# Shaping a minibinder against a bacterial nuclear transport factor 2 family protein

The starting design was a minibinder of 73 residues, with two helices contacting a bacterial protein of the nuclear transport factor 2 family.

Target sequence: MRPTVETLIKQAYTAFNNRDIDAVLMLMTPDVHWPNGWEGGYVEGHDDVRAYWTRQWKELDPYVQPISIHQREDEKIVVNVRQQVKDKHGKPLFNGMVKHIYTIESGLIKSMEIEY

Starting binder sequence: SRKEELEQLVSFYALRIRITQRRLREMVRQFIRTAGTRSPEEQDRELEAIIDFKARIQRFYRMYRRIKRELEQ

Predicted structure:
Amino acid sequence: MRPTVETLIKQAYTAFNNRDIDAVLMLMTPDVHWPNGWEGGYVEGHDDVRAYWTRQWKELDPYVQPISIHQREDEKIVVNVRQQVKDKHGKPLFNGMVKHIYTIESGLIKSMEIEY
Amino acid sequence: SRKEELEQLVSFYALRIRITQRRLREMVRQFIRTAGTRSPEEQDRELEAIIDFKARIQRFYRMYRRIKRELEQ
């Protein structure tokens, strides 16, 4: 795995945890295919990702911590993630390990898949 | 452990159902409120999304029940 890809992925999680939507979207292709993890299905492109995250953060306070990052033989990037979610009052709603699988295109995130 | 994995999945789908049900109610309210001001194309997209969300909730509930049965064996 190239160091620039590992840096890209870590930057995406840091920006997400800081609620810096613009910073995360800059790391994604314009036509990114992104999972709607809570509501199911996928969203397409920067506008749809922004809309999904904006409404998620009205109700949830997620924190996503990459625990390990490695490249699969098919060149996809696999991240084992601890996901902790609270409501807006700090009540714990979910804590678990999930797997994020990224496809990189031209140095940017093209797609992601979640494995539970 | 397998038990811990199932407990995580039960929690995940329970939250998923709650979030998606709230979103569906919001979508239906918005669809009704704006029916007179939307283009036919916008209305079709909104209705398709509502139907899709109903199907998602049904699927999440089936998964929730299946996982909960396995956990309780």

Helix 1 supplied most of the interface. Its F12, L15, R16 and I19 gathered around W38 in a target loop. Binder Q8 lay against the target strand running from F94 to M97, while binder R22 and R23 reached the target helix bearing R55 and E59. From helix 2, F53, R56 and F60 met target E39.

All structures below, and all gains, losses and ties, were estimated by computation rather than measured.

## 1. F12L/R22K/R56N

Binder F12 packed against target W38, F94 and Y116, binder R22 formed a salt bridge with target E59, and binder R56 hydrogen-bonded to the backbone of target E39 and G40.

Predicted binding was improved, and this design became the running best. L12 kept the aromatic partners, K22 kept the salt bridge, and N56 bonded to the E39 backbone while releasing G40. Binder T20 also settled against E39. Smaller side chains may have let the helices sit more snugly, although no substitution was tested alone.

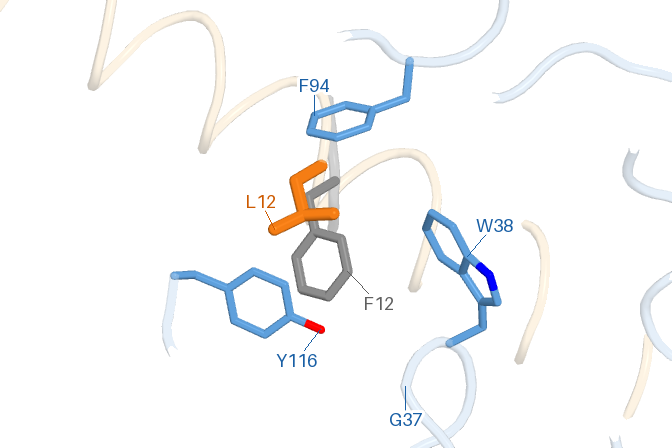
Binder F12L is shown with the old side chain in gray, the new one in orange, and target G37, W38, F94 and Y116 in blue. Only one of the repeated predictions is pictured each time, with dashes for its possible hydrogen bonds; the text counts only contacts that most of the models share.

## 2. L12F/R16Q/R18L

Binder L12 lay among the target's aromatic residues, and binder R16 rested on target W38 while hydrogen-bonding to the G37 backbone. Binder R18 only grazed target L93.

The design scored far below the running best. Yet F12 and Q16 kept their predecessors' contacts, and L18 lost only a marginal one. The contacts did not explain so large a drop.

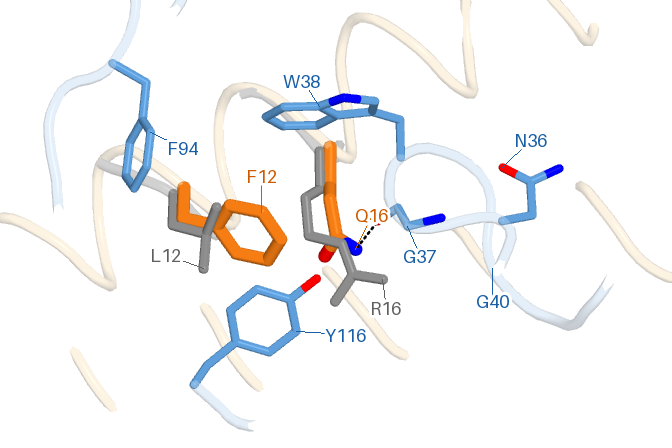
Binder L12F and R16Q are shown near target G37, W38, F94 and Y116.

## 3. L12I/I19R/R23W

Binder L12 and I19 flanked target W38, with I19 also touching target L60. Binder R23 lay against target E39 and the like-charged R55.

Predicted binding was sharply reduced, and the binder could not be placed with confidence. Putting a charge against greasy W38 and L60 was one plausible cause.

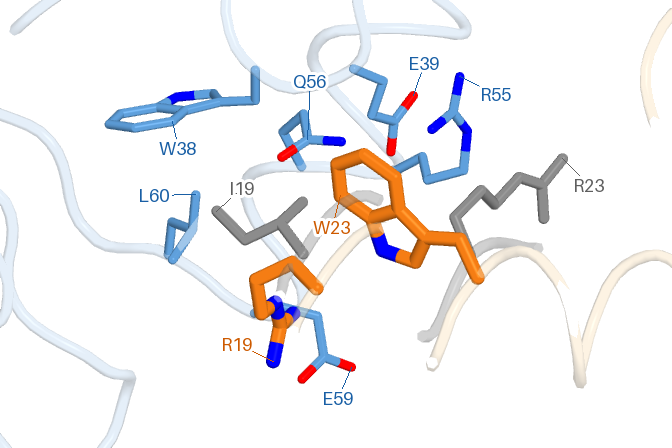
Binder I19R and R23W are overlaid on the earlier pose, near target W38, E39, R55 and L60.

## 4. E5R/V10I/F53I

Binder E5 and V10 had no lasting contact with the target, whereas binder F53 packed against target E39.

Predicted binding was essentially unchanged, and the running best was kept. R5 and I10 stayed clear of the target, and I53 only brushed E39. The phenyl ring therefore seemed to have contributed little beside this acidic residue.

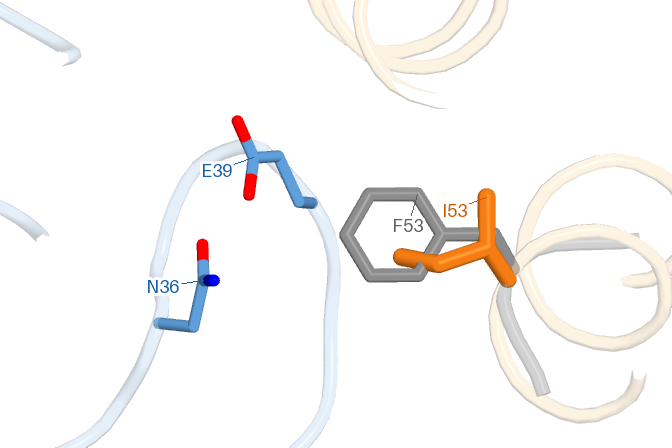
Binder F53I is shown beside target N36 and E39.

## 5. Q8Y/I19F/N56E

Binder Q8 touched target G96 and hydrogen-bonded to the M97 backbone. Binder I19 covered target W38 and L60, and binder N56 bonded to the target E39 backbone.

The modelled interface deteriorated severely, leaving no reliable pose. Tyrosine may have crowded the strand, or glutamate may have been repelled by E39, but these possibilities could not be separated from the effect of F19.

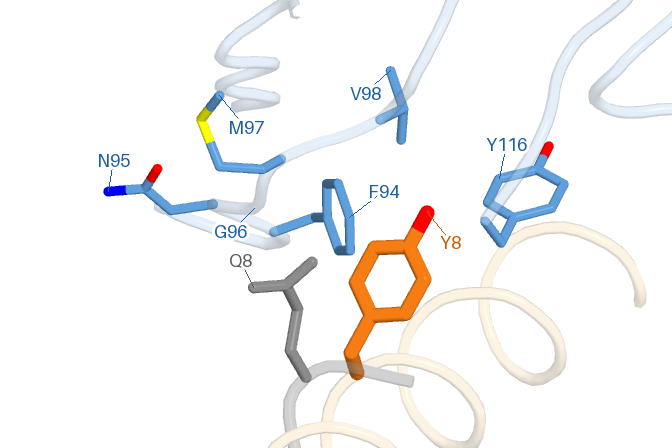
Binder Q8Y is shown by target F94, N95, G96 and M97.

## 6. L15F/I19N/F60H

Binder L15 packed against target W38 and L93, binder I19 against target W38 and L60, and binder F60 against target E39.

This design was predicted to bind far worse, and its placement was uncertain. A bulky ring and a small polar amide, a helical turn apart, may have spoiled the hydrophobic fit around W38.

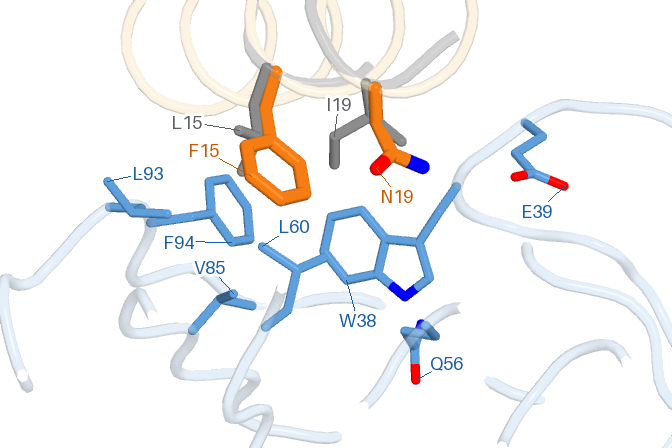
Binder L15F and I19N are shown near target W38, L60, V85 and L93.

## 7. T20Y/R23H/F60I

Binder T20 hydrogen-bonded to the backbone of target W38. Along with binder R23 and F60, it also touched target E39, and R23 reached target R55.

The substitutions were predicted to diminish binding greatly, and no dependable pose emerged. Three neighbors of E39 had changed together, perhaps removing the shape that accommodated this loop.

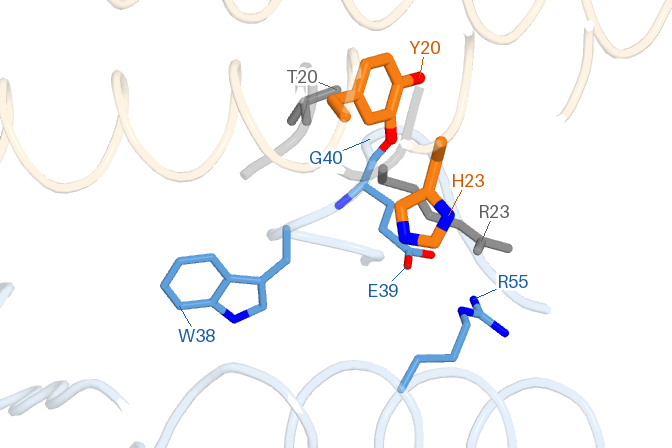
Binder T20Y and R23H are shown near target W38, E39, G40 and R55.

## 8. Q8E/R18K/F60N

Binder Q8 bonded to the target M97 backbone, binder R18 skimmed target L93, and binder F60 leaned on target E39.

Predicted binding was strongly reduced. E8 still touched G96 but lost the hydrogen bond, while K18 and N60 made no stable contact. Binder R16 gained a bond to target Y116, but binder T20 lost its bond to W38. A looser hold on both strand and loop could have accounted for the decline.

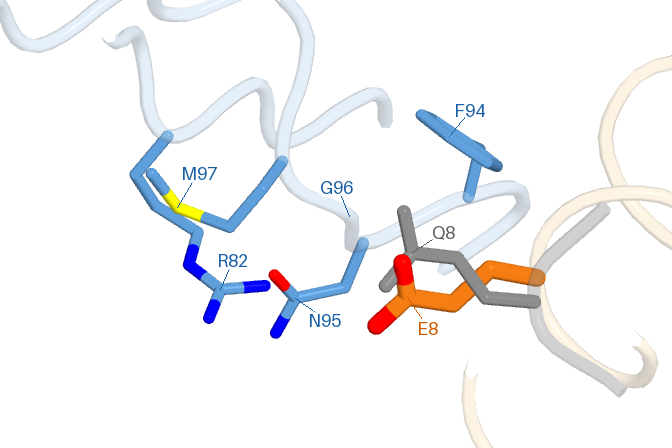
Binder Q8E is shown near target R82, F94, G96 and M97.

## 9. Q8N/L15F/T20F

Binder Q8 and T20 hydrogen-bonded to the target backbone at M97 and W38, respectively. Binder L15 sat against target W38 and L93.

The design scored far below the running best. N8 kept the M97 bond, but F15 left W38 for target V85, L93 and F94. F20 spread over the target loop from G37 to G40 without threonine's hydrogen bond, and binder N56 lost its bond to E39. The extra packing, and a new salt bridge from binder R23 to E39, apparently did not make up for those losses.

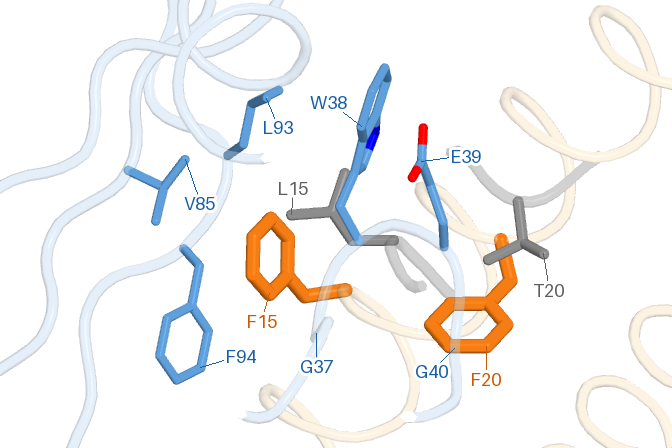
Binder T20F and L15F are shown with target G37 to G40, V85, L93 and F94.

## 10. Q8S/I19Y/K22Y

Binder Q8 met the target strand at G96 and M97, binder I19 covered target W38 and L60, and binder K22 paired with target E59.

The design scored about level with the running best and was not carried forward. S8 barely reached the strand. Y19 kept W38 and L60 and added target E39 and E59, while Y22 hydrogen-bonded to E59. Binder R23 left target R55 and formed a salt bridge with E39. Gains may have offset losses, and position 19 could evidently hold a ring in this setting.

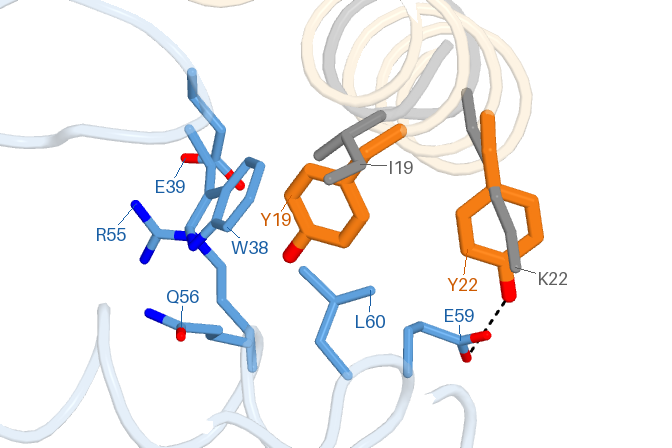
Binder I19Y and K22Y are shown near target W38, E39, E59 and L60.

## 11. R16K/R18M/T20R

Binder R16 and T20 held the target loop through backbone hydrogen bonds to G37 and W38. Binder R18 made glancing contact with target L93.

The modelled interface deteriorated greatly. K16 and R20 preserved the backbone bonds, K16 added a bond to target Y116, and M18 made no lasting contact. However, binder N56 and F60 lost their hold on target E39. The long arginine at position 20 may have displaced helix 2 from the loop.

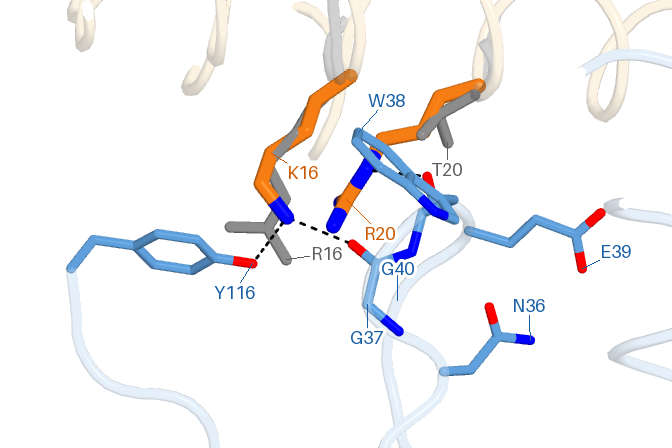
Binder R16K and T20R are shown near target G37, W38, E39 and Y116.

## 12. Q8K/L12I/I19R

Binder Q8 touched target G96 and M97, while binder L12 and I19 lay on the hydrophobic surface around target W38.

The design was predicted to bind much worse. It adopted a different pose, in which none of the new side chains held the target. Like design 3, it contained L12I/I19R, suggesting that one or both substitutions disrupted the original fit.

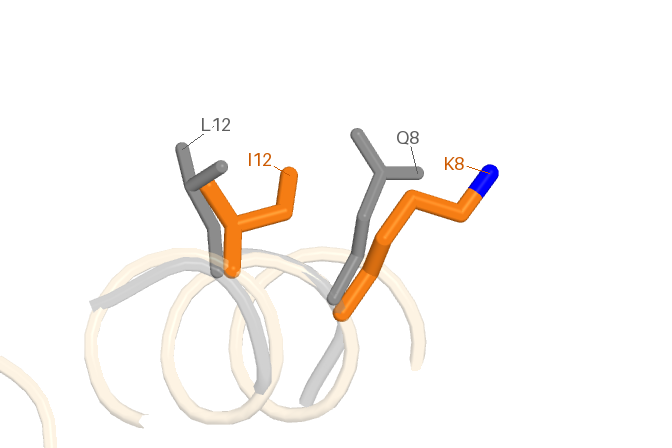
Binder Q8K and L12I are shown with the old binder overlaid on the new pose and no target residue near enough to draw.

## 13. L15M/R16Q/K22A

Binder L15 and R16 both packed against target W38, and binder K22 formed the salt bridge with target E59.

Predicted binding was greatly reduced. M15 kept W38 and L93 and also reached target L60 and V85, Q16 retained arginine's contacts, and A22 lost E59. The missing salt bridge may have mattered. R16Q had also appeared in design 2, hinting that arginine's charge or length was useful.

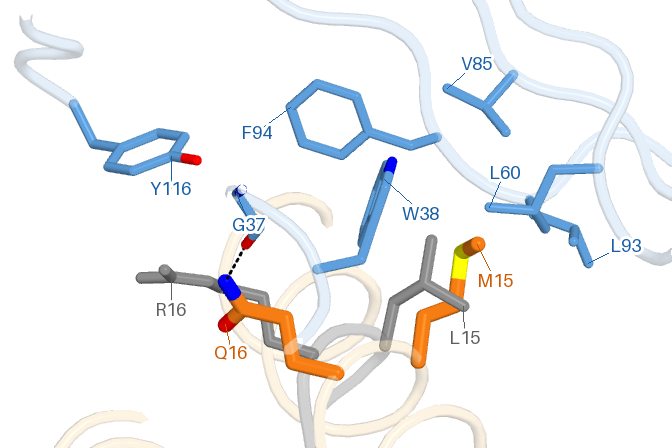
Binder L15M and R16Q are shown near target G37, W38, L60, V85 and L93.

## 14. Q30E/R45A/R59E

Binder Q30 and R45 made no persistent target contact, and binder R59 just brushed target G40.

Predicted binding was about unchanged, so the running best stood. None of the replacements engaged the target. A sizeable shift toward negative charge was tolerated, probably because it fell outside the main interface.

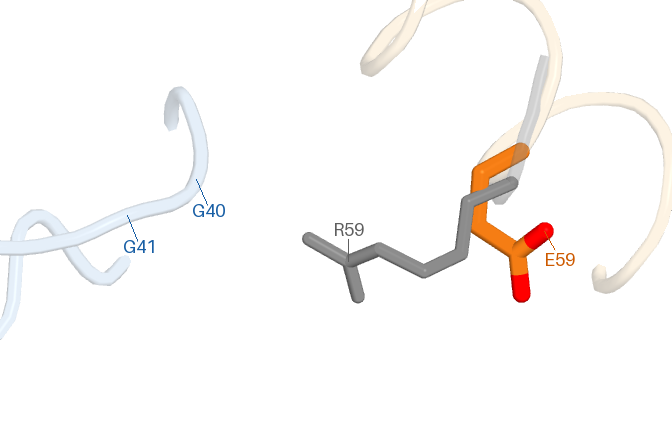
Binder R59E is shown near target G40 and G41.

## 15. L9F/L15R/R23H

Binder L9 packed against target Y116, binder L15 against target W38 and L93, and binder R23 against target E39 and R55.

These substitutions were predicted to diminish binding severely. R15 kept leucine's partners and formed a salt bridge with target D87, while H23 retained only R55. Both F9 and binder L12 lost Y116, and binder T20 lost its backbone bond to W38. The new charge pair seemed to come at the cost of the helix's seating.

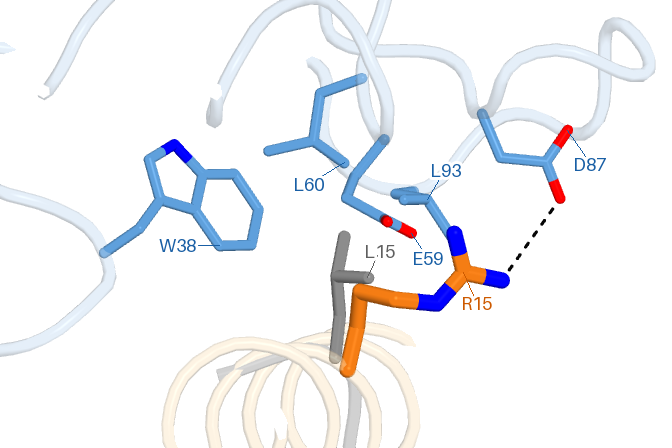
Binder L15R is shown near target W38, L60, D87 and L93, with the old binder overlaid on the new pose.

## 16. Q8Y/R16W/R23D

Binder Q8 and R16 hydrogen-bonded to the target backbone at M97 and G37, and binder R23 lay between target E39 and R55.

The design scored far below the running best and yielded no trustworthy pose. Large rings may have crowded both backbone sites. Aspartate would have removed the like-charge pairing with R55 but could have created another with E39.

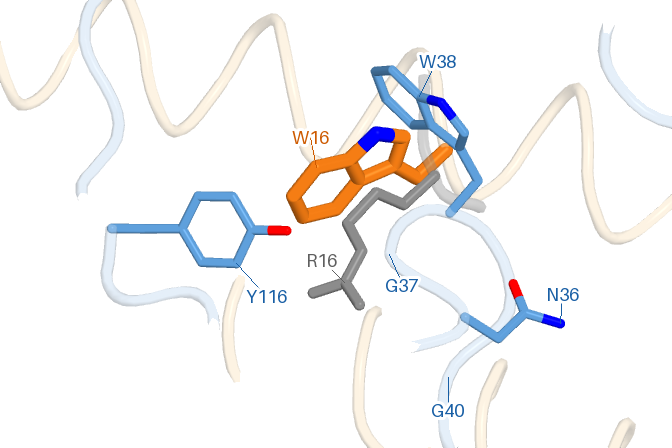
Binder R16W is overlaid on the earlier pose, near target N36, G37, W38 and Y116.

## 17. S11T/F31Y/F53H

Binder S11 lightly touched target L93 and F94, binder F31 was clear of the target, and binder F53 packed against target E39.

The substitutions were predicted to boost binding, and this design became the running best. T11 packed against F94, plausibly helped by its extra methyl group. H53 kept the packing with E39 and added a hydrogen bond, which would suit an acidic partner, while Y31 stayed out of contact. Elsewhere, binder R16 now also bonded to the target W38 backbone, and binder Q8 only skimmed the strand. No single substitution could be credited.

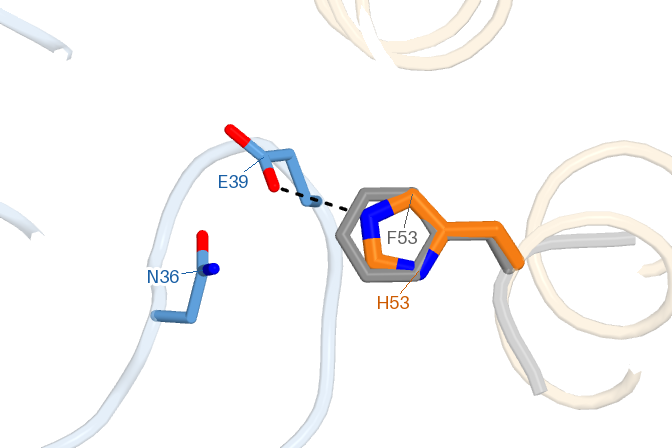
Binder F53H is shown beside target N36 and E39.

## 18. Q8E/T20A/D52E

Binder Q8 grazed the target strand, and binder D52 had no stable target contact. Binder T20 bonded to the target W38 backbone and packed against target E39.

Predicted binding was reduced. E8 and E52 were as uninvolved as their predecessors, but A20, lacking a hydroxyl, barely reached the loop. The hydrogen bonds from binder R16 to W38 and binder H53 to E39 also vanished, suggesting that threonine had helped organize its neighbors.

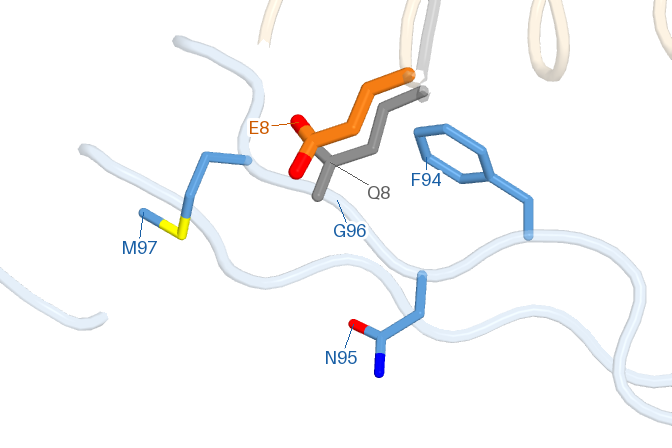
Binder Q8E is shown by target F94, N95, G96 and M97.

## 19. L15I/T20A/Q30E

Binder L15 sat against target W38 and L93, binder T20 held the target loop at W38 and E39, and binder Q30 was away from the interface.

The design was predicted to bind far worse. I15 kept leucine's partners, and E30 made no contact. A20 again barely met the loop, the same neighboring bonds disappeared, and binder N56 also lost its bond to the E39 backbone. Since Q30E had been tolerated in design 14, isoleucine's branching close to the backbone may have deepened the loss.

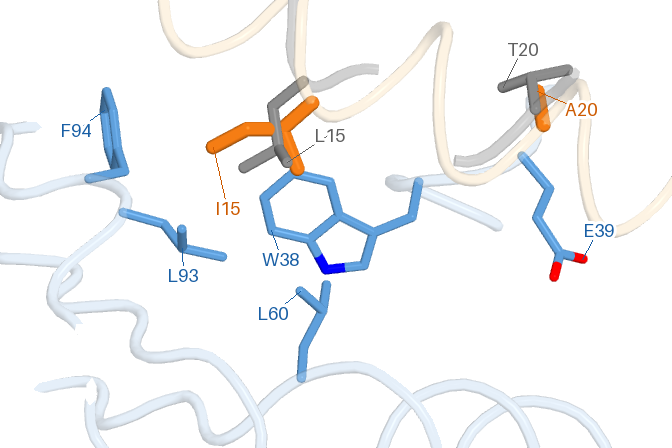
Binder L15I and T20A are shown near target W38, E39, L60 and L93.

## The resulting design

Design 17 was the best overall. It carried S11T/F12L/R22K/F31Y/F53H/R56N, had a confidently modelled interface, and was predicted to bind better than the starting design.

Final binder sequence: SRKEELEQLVTLYALRIRITQKRLREMVRQYIRTAGTRSPEEQDRELEAIIDHKANIQRFYRMYRRIKRELEQ

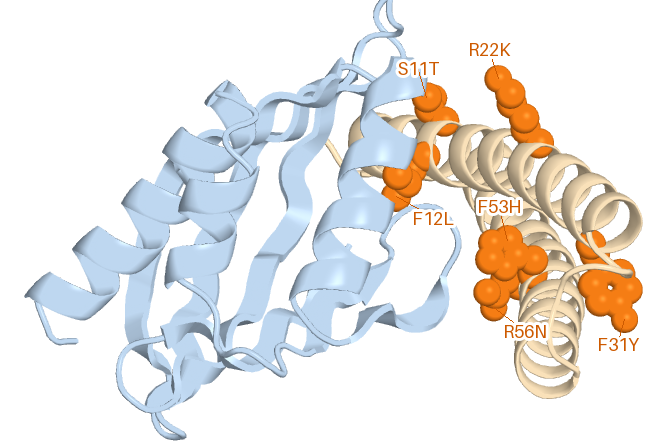
The whole final complex is shown with the target in pale blue, the binder in pale orange, and side chains that differ from the start as orange spheres.

## What this target wants from a binder

The predictions favored a close hydrophobic fit around target W38, extending to L60, L93, F94 and Y116. Binder L9, L12, L15 and I19 provided it, with T11 against F94. Every design that replaced L12 or L15 was predicted to bind much worse, while tyrosine at position 19 was tolerated in one combination.

They also favored hydrogen bonds to the target loop from G37 to E39. These came from a long, basic R16, a small hydroxyl-bearing T20, and polar H53 and N56 on the binder. Binder R23 and F60 packed around E39 and were never replaced without a predicted loss. Binder position 22 suited a partner for target E59, such as lysine or possibly tyrosine.

The predictions argued against arginine at binder positions 15 and 19, bulky residues or alanine at 20, and large rings at 8 and 16. Extra contacts generally did not pay when the loop's hydrogen bonds were lost. Because substitutions always came in groups, these preferences remained inferences about each position.